# A nanobody meets a DoxX family protein

Our target was a protein of the DoxX family, a group of small helical membrane proteins. The site was mostly helical, with some loop residues, and it offered a mix of hydrophobic, polar and charged side chains.

Here is the target sequence: MALGSSLLRTVGRMATAPIFIIGGYGALTKPGGRVQMAAPTLEKIREYVPVLPDDDELLVRINGGIQLAAGTTLLLGIKPRLSALALAGSLIPTTLAGHAFWEDEEPEASAQKMQFAKNLAALGGLLVIVGTEDTRHAIAKAADKAARKAEKRGFREGKDAVREAQRS

And here is the starting nanobody: QVQLVESGGGLVQAGGSLRLSCGASGTDFSVETMGWYRQASGKQRELVASIFDDGMTFYADSVKGRFTISRDNAKNTVYLQMNSLKPEDTAVYYCKAFLDAFLYYGTYWGQGTQVTVSS

Computed backbone of the complex, before any changes:
């Protein structure tokens, strides 16, 4: 029950992480055509975040570094909620960067739709990881608070009992 | 930088043949689909033929039986054998490739090569 659920969460993270590690390493070390794919999306992003450098290759490499690092920490189970959030934030602009199946015609639109759907499935997996870890964190925090209250009450009741015994 | 380079265009008499080539260079990732489009003067660009990495092909009705698309996956190169050419095949022919680079994916276009079929 609890062991099986923990194992499934671990296997899920281990299954989700590799594409970000592999894709991130590629984007970091050999950005190549990814820069050309991302350029229109990065130009649009810079309209809203003008502090970003006008260097598309650098931005692709930075995004790749984030994917590699957060993918690795997700695989290892290190701060999995934060890792998944970082990956989700990275994946959204990556997916938007050159996936324009709504602008293409068949049969090539079908191939682009499939790649978009694969990225969307990866995003879904990340969001489930975030949601599950948030719930577990909140439950653990509430349980800890309840345990401290119970301990404090038990101590007070013990003191009252001793005080009462001493009056008699 | 990723580049698609077309070659093989030119002037040919009706009934003749041409073979177009398009090589993808400057890429370290998979080319999933390659294809040929054409744009005649004053018309919209239209699909001529496509070929997937598994060999599956698609042809526009206007060229079926006359044109054959093929690819060499090791060289990321696509070929279009154009036989029984007609004056209405006159157009600028563009190579297109759909590339997949782990989470990144998109399309690239060549610069185009002119095919002119004289009557």
């Amino acid at each position: 029950m609890a062991l099986g659920s923990s194992l499934l969460r671990t296997v899920g993270r281990m299954a989700t992480a590799p594409i970000f590690i592999i894709g991130g390493y590629g984007a970091l070390t050999k950005p190549g055509g990814r820069v050309q794919m991302a350029a229109p999306t990065l130009e649009k992003i810079r309209e809203y975040v003008p502090v970003l450098p006008d260097d598309d290759e650098l931005l692709v490499r930075i995004n790749g570094g984030i994917q590699l690092a957060a993918g690795t920490t997700l695989l290892l189970g290190i701060k999995p909620r934060l890792s998944a959030l970082a990956l989700a934030g990275s994946l959204i602009p990556t997916t938007l960067a050159g996936h324009a199946f709504w602008e293409d015609e068949e049969p090539e639109a079908s191939a682009q739709k499939m790649q978009f759907a694969k990225n969307l499935a990866a995003l879904g997996g990340l969001l489930v990881i975030v949601g599950t870890e948030d719930t577990r964190h909140a439950i653990a925090k509430a349980a800890d608070k309840a345990a401290r209250k119970a301990e404090k009450r038990g101590f007070r009741e013990g003191k009252d009992a001793v005080r009462e015994a001493q009056r008699s | 930088q990723v580049q698609l380079v077309e070659s093989g265009g030119g002037l040919v008499q009706a009934g003749g043949s041409l073979r177009l080539s398009c090589g993808a260079s400057g890429t370290d990732f998979s080319v999933e689909t390659m294809g040929w489009y054409r744009q005649a003067s004053g018309k919209q660009r239209e699909l001529v033929a496509s070929i997937f990495d598994d060999g599956m092909t698609f042809y526009a009705d206007s060229v079926k039986g006359r044109f054959t698309i093929s690819r060499d996956n090791a060289k990321n190169t696509v070929y279009l054998q154009m036989n029984s050419l007609k004056p209405e095949d006159t157009a600028v022919y563009y190579c297109k490739a759909f590339l997949d680079a782990f989470l990144y994916y998109g399309t690239y276009w060549g610069q185009g090569t002119q095919v002119t079929v004289s009557s």

Every structure and outcome here came from computation, and nothing was measured at the bench. Residues are numbered sequentially along each chain, without an antibody numbering scheme.

In the starting model, the binder's CDR3 loop lay against the target's helices, with CDR1, CDR2 and the framework also making contact. A script chose the mutations, and each mutant was built on and compared with the best design so far, which I'll call the incumbent.

## CDR2 and the target's P107

We began with F58->D, and predicted affinity decreased. In CDR2, the phenylalanine had rested on the target's P107, whereas the aspartate found no lasting partner. The binder's F52 also left P107, and its T33 and S50 lost hold of the target's E108. Aromatic rings sit well against proline, while a carboxylate offers little nonpolar surface and may have been repelled by E108. The starting design remained the incumbent.

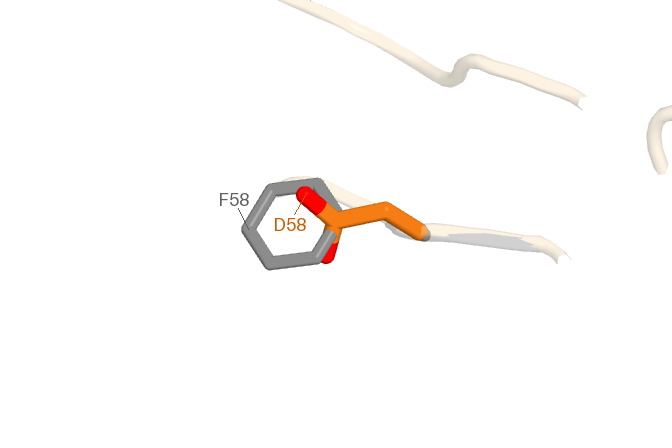
F58->D, with the old binder laid onto the new pose, the old side chain gray and the new one orange; target residues, blue in other close-ups, were too distant to draw. The close-ups each come from a single predicted structure, whose polar contacts are dashed; the text follows the consensus of the predictions, so the two can differ.

## The end of CDR3 and the target's G33 to M37

The mutant Y108->F came out ahead in the prediction. The binder's tyrosine had made a hydrogen bond to the backbone of the target's G33 and leaned on Q36 and M37. Phenylalanine gave up that bond and lay against G33, Q36 and M37, which suggests that the ring was what this patch needed.

The rest of CDR3 adjusted too, and that may have contributed. For example, Y104 gained contact with the target's G23 and A27, while A101 lost a backbone hydrogen bond to the target's R34. F108 was carried forward.

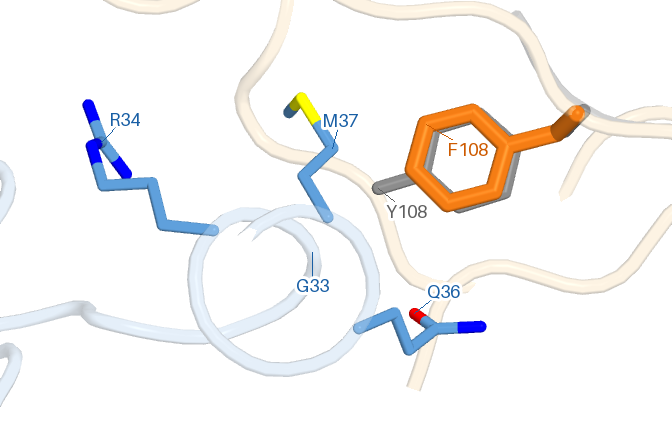
Y108->F beside the target's G33, R34, Q36 and M37.

## CDR1 and the target's E108

Next came T33->W, which was predicted to boost binding. The threonine in CDR1 had simply touched the target's E108. Tryptophan kept that contact and added a hydrogen bond to the glutamate's backbone. Elsewhere, the binder's Y37 let go of E108, and its D28 formed a salt bridge with the target's R34. A broad ring plausibly covered this surface better than a short side chain could. W33 joined F108 in the incumbent.

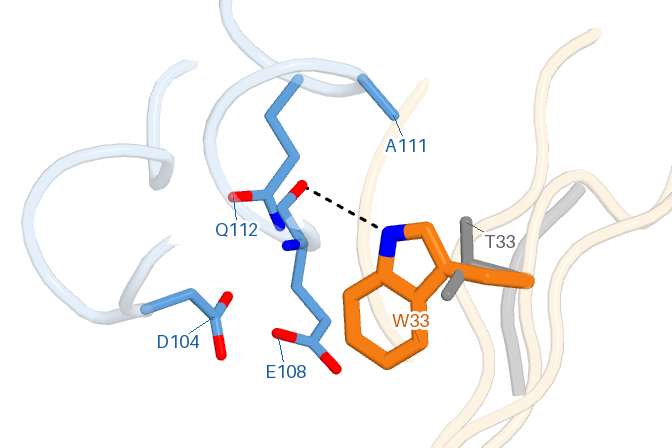
T33->W among the target's D104, E108, A111 and Q112.

## The middle of CDR3 among the helices

With Y104->S, predicted affinity was lower. This binder tyrosine had reached widely across the target, lying against G23, A27, R34, Q67 and T94 and hydrogen bonding to N63 and Q67. Serine kept only the contact with R34. It has a hydroxyl too, but was presumably far too short to deliver it to the same partners. The mutation was dropped.

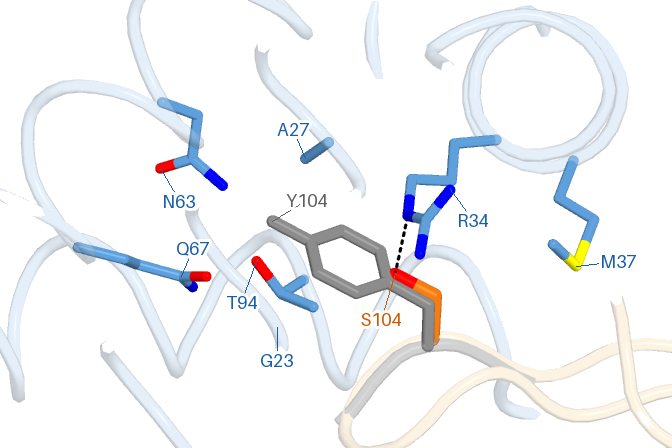
Y104->S with the target's G23, A27, R34, M37, N63, Q67 and T94.

At the same position, Y104->Q came out behind the incumbent in the prediction. Glutamine made hydrogen bonds to the target's R34 and the backbone of G23, but lost A27, N63, Q67 and T94. Across the interface, the binder's contacts with the target's E108 were reshuffled. Taking serine and glutamine together, I would infer that polarity alone could not replace a rigid ring with a hydroxyl at its tip. The tyrosine stayed.

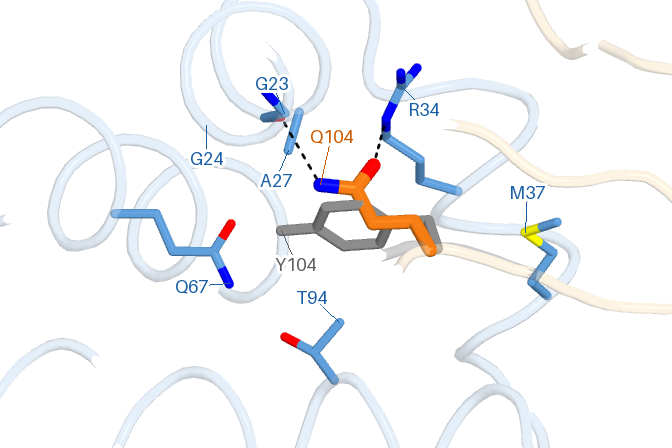
Y104->Q with the target's G23, G24, A27, R34, M37, Q67 and T94.

## Around the target's E108

The CDR2 mutation S50->G left predicted affinity about the same. Serine had made a hydrogen bond to the target's E108, and glycine made no stable contact. The binder's W33 also lost its bond to the E108 backbone, but it now touched the target's P107, and the binder's K96 formed a salt bridge with E108. That glutamate seemed able to trade partners at little cost. The incumbent kept S50.

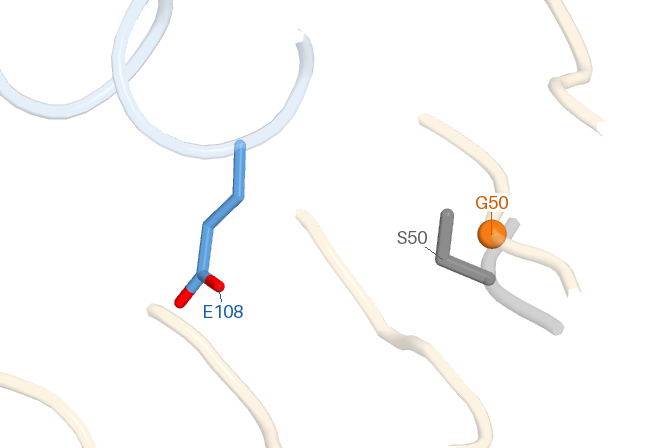
S50->G next to the target's E108.

Then W33->F, in CDR1, finished roughly level with the incumbent in the prediction. Phenylalanine could not make tryptophan's hydrogen bond, but it lay against the target's E108, A111 and Q112, and the binder's Y37 and K96 engaged E108. Now compare threonine, tryptophan and phenylalanine here: an aromatic ring appears to have mattered more than that particular bond. With no clear gain from the swap, W33 remained.

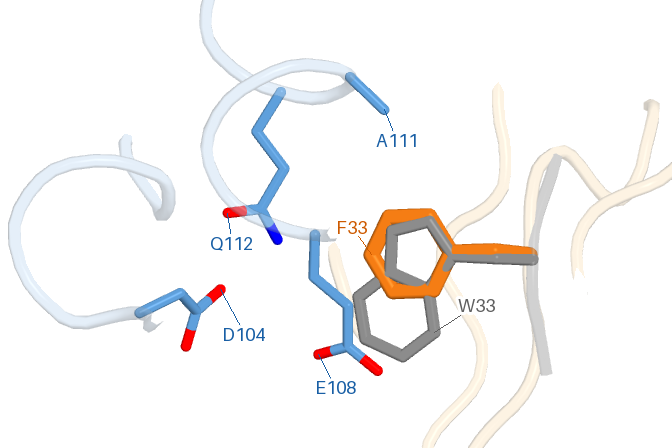
W33->F among the target's D104, E108, A111 and Q112.

## CDR3 at the target's Q115 and H99

With D100->T, predicted affinity increased. Both side chains touched the target's Q115, so the direct contact does not explain the result. The differences lay elsewhere. The binder's F102 gained a backbone hydrogen bond to Q115 and contact with the target's G23, and the binder's Q1 bonded to the target's Q36, although F98 and Y105 in CDR3 each gave up some packing.

Perhaps a neutral residue, which is cheaper to pull out of water than aspartate, let the loop settle better. The incumbent now carried W33, T100 and F108.

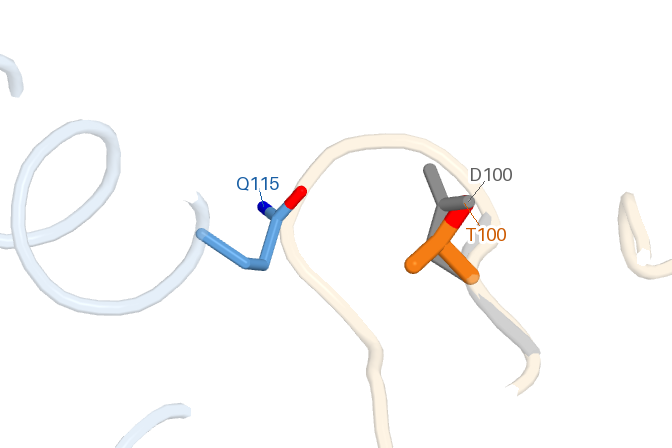
D100->T beside the target's Q115.

Further along CDR3, T107->I made little difference to predicted binding. Threonine had both touched the target's H99 and hydrogen bonded to it. Isoleucine lost the bond, kept the touch and reached the target's Q112 as well. The extra packing may have roughly paid for the missing polar interaction. T107 was retained.

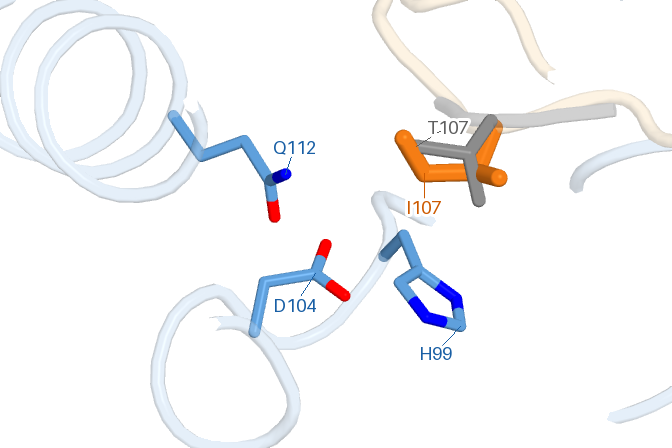
T107->I with the target's H99, D104 and Q112.

## CDR1 at the target's R34 and M37

The mutation F29->V was predicted to diminish binding. The binder's phenylalanine had lain across the target's R34 and M37, and valine only grazed M37. Other losses included the binder's Q1 bond to the target's Q36. Methionine and arginine both make good partners for an aromatic face, and valine, though hydrophobic, probably lacked the reach. The incumbent was unchanged.

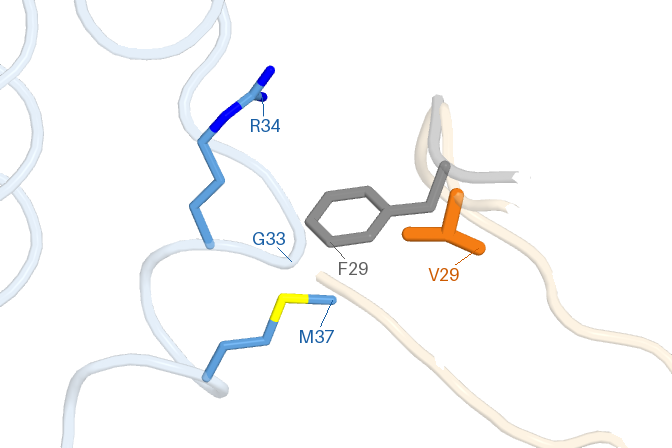
F29->V near the target's G33, R34 and M37.

For F29->S, predicted affinity also decreased. Serine, like valine, left the target's R34 and scarcely met M37. Next door, the binder's D28 lost its salt bridge to R34 and its contact with the target's K30. A small nonpolar residue and a small polar one had both fallen short, which points to the missing ring as the likely cause. F29 stayed.

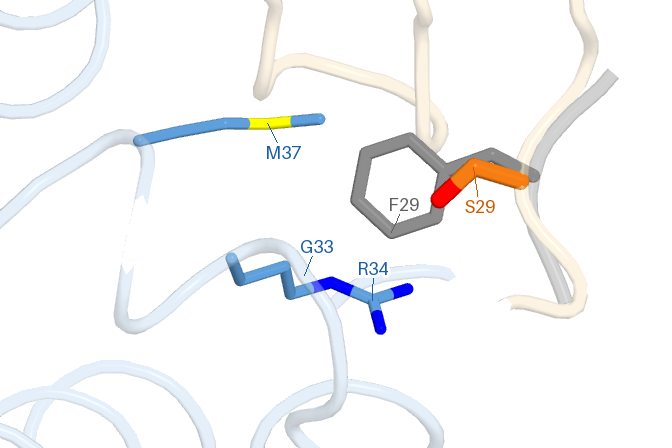
F29->S near the target's G33, R34 and M37.

## CDR3 along the target's Q115, T95 and M37

Back in CDR3, T100->S gave about the same predicted affinity as the incumbent. Serine merely brushed the target's Q115, where threonine had sat against it, and the binder's F102 and L103 lost some packing. So threonine's methyl group seemed dispensable, which fits the idea that the earlier gain came from replacing a charge with a small neutral side chain. T100 was kept.

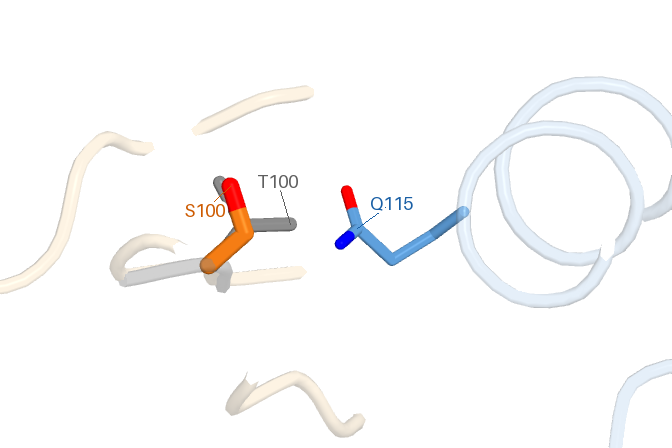
T100->S beside the target's Q115.

The mutant Y105->W came out behind in the prediction. The binder's tyrosine had hydrogen bonded to the backbone of the target's T95 while resting against G98, H99 and Q115. Tryptophan touched T95, G98, Q115 and F116, but lost the bond and the contact with H99. The binder's W33 and S50 also lost their hydrogen bonds to the target's E108. The bulkier ring may have nudged the whole binder, and it was not adopted.

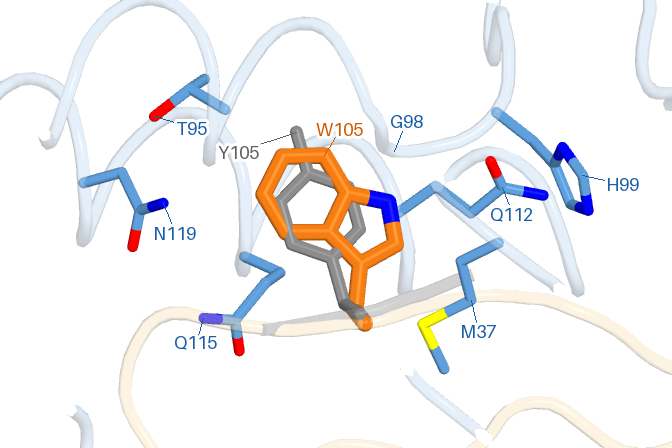
Y105->W with the target's M37, T95, G98, H99, Q112, Q115 and N119.

With Y105->R, predicted affinity was again lower. Arginine preserved the bond to the target's T95 backbone and touched F116, but abandoned G98, H99 and Q115. In CDR1, D28, F29 and W33 each lost a contact. The bond alone was apparently not enough, and tyrosine, which stayed, probably suited this spot by combining it with a ring of fitting size.

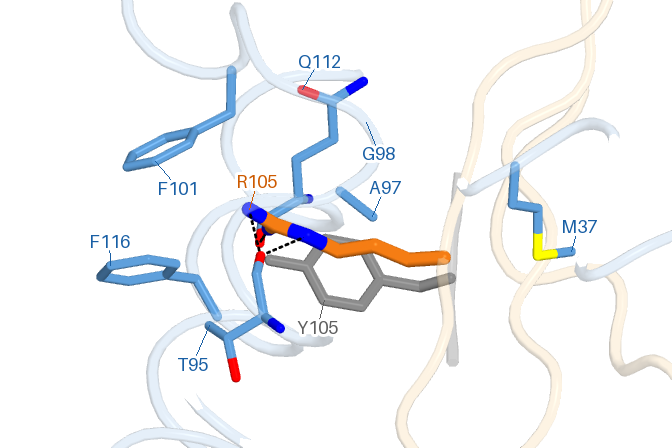
Y105->R with the target's M37, T95, A97, G98, F101, Q112 and F116.

One residue along, G106->A decreased predicted affinity. Glycine had lightly skimmed the target's M37 and H99, and alanine made firmer contact with M37. But the binder's F29 came away from the target's R34 and M37, and its D28 lost the salt bridge to R34. The added methyl may have competed with F29, or the loop may have needed glycine's flexible backbone. G106 was retained.

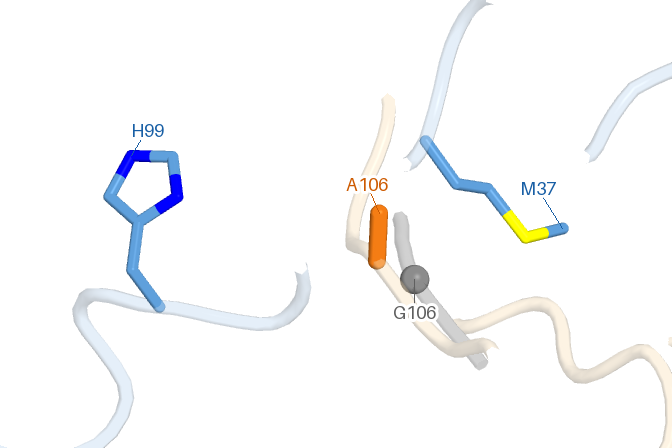
G106->A with the target's M37 and H99.

## The interface as a whole

The best design overall was T33->W + D100->T + Y108->F. It came out far ahead of the start in the prediction, and its interface was modelled with confidence.

Here is its sequence: QVQLVESGGGLVQAGGSLRLSCGASGTDFSVEWMGWYRQASGKQRELVASIFDDGMTFYADSVKGRFTISRDNAKNTVYLQMNSLKPEDTAVYYCKAFLTAFLYYGTFWGQGTQVTVSS

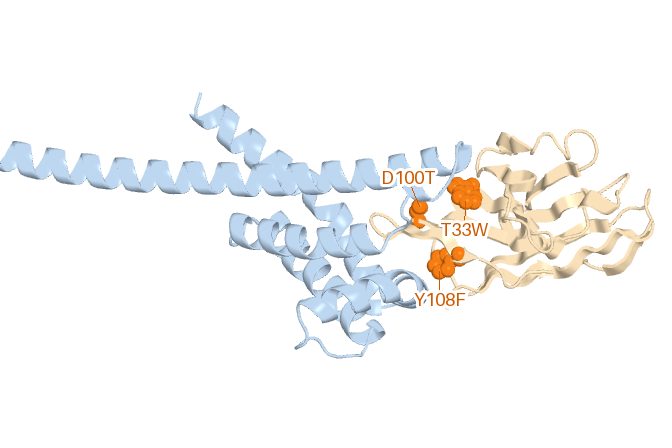
The whole final complex, with the target pale blue, the binder pale orange and the side chains that differ from the start as orange spheres.

So what did this target want? The predictions favored aromatic side chains across the interface. At binder positions 104 and 105 they preferred tyrosine, which combined packing with hydrogen bonds, to the target's N63 and Q67 and to its T95 backbone respectively. They favored the binder's F29 and F108 against the target's stretch from G33 to M37, its F58 against the target's P107, and tryptophan or phenylalanine at position 33 against the target's E108. The binder's F102 and L103 covered the hydrophobic patch around the target's I19, though neither was varied.

Between the rings, the predictions favored a small neutral residue, threonine or serine, at binder position 100, and glycine over alanine at 106. Positions 50 and 107 tolerated the mutations tried. For predicted binding, the things to avoid were aspartate at 58 or 100, smaller nonaromatic side chains at 29 or 104, tryptophan or arginine at 105, and added bulk at 106.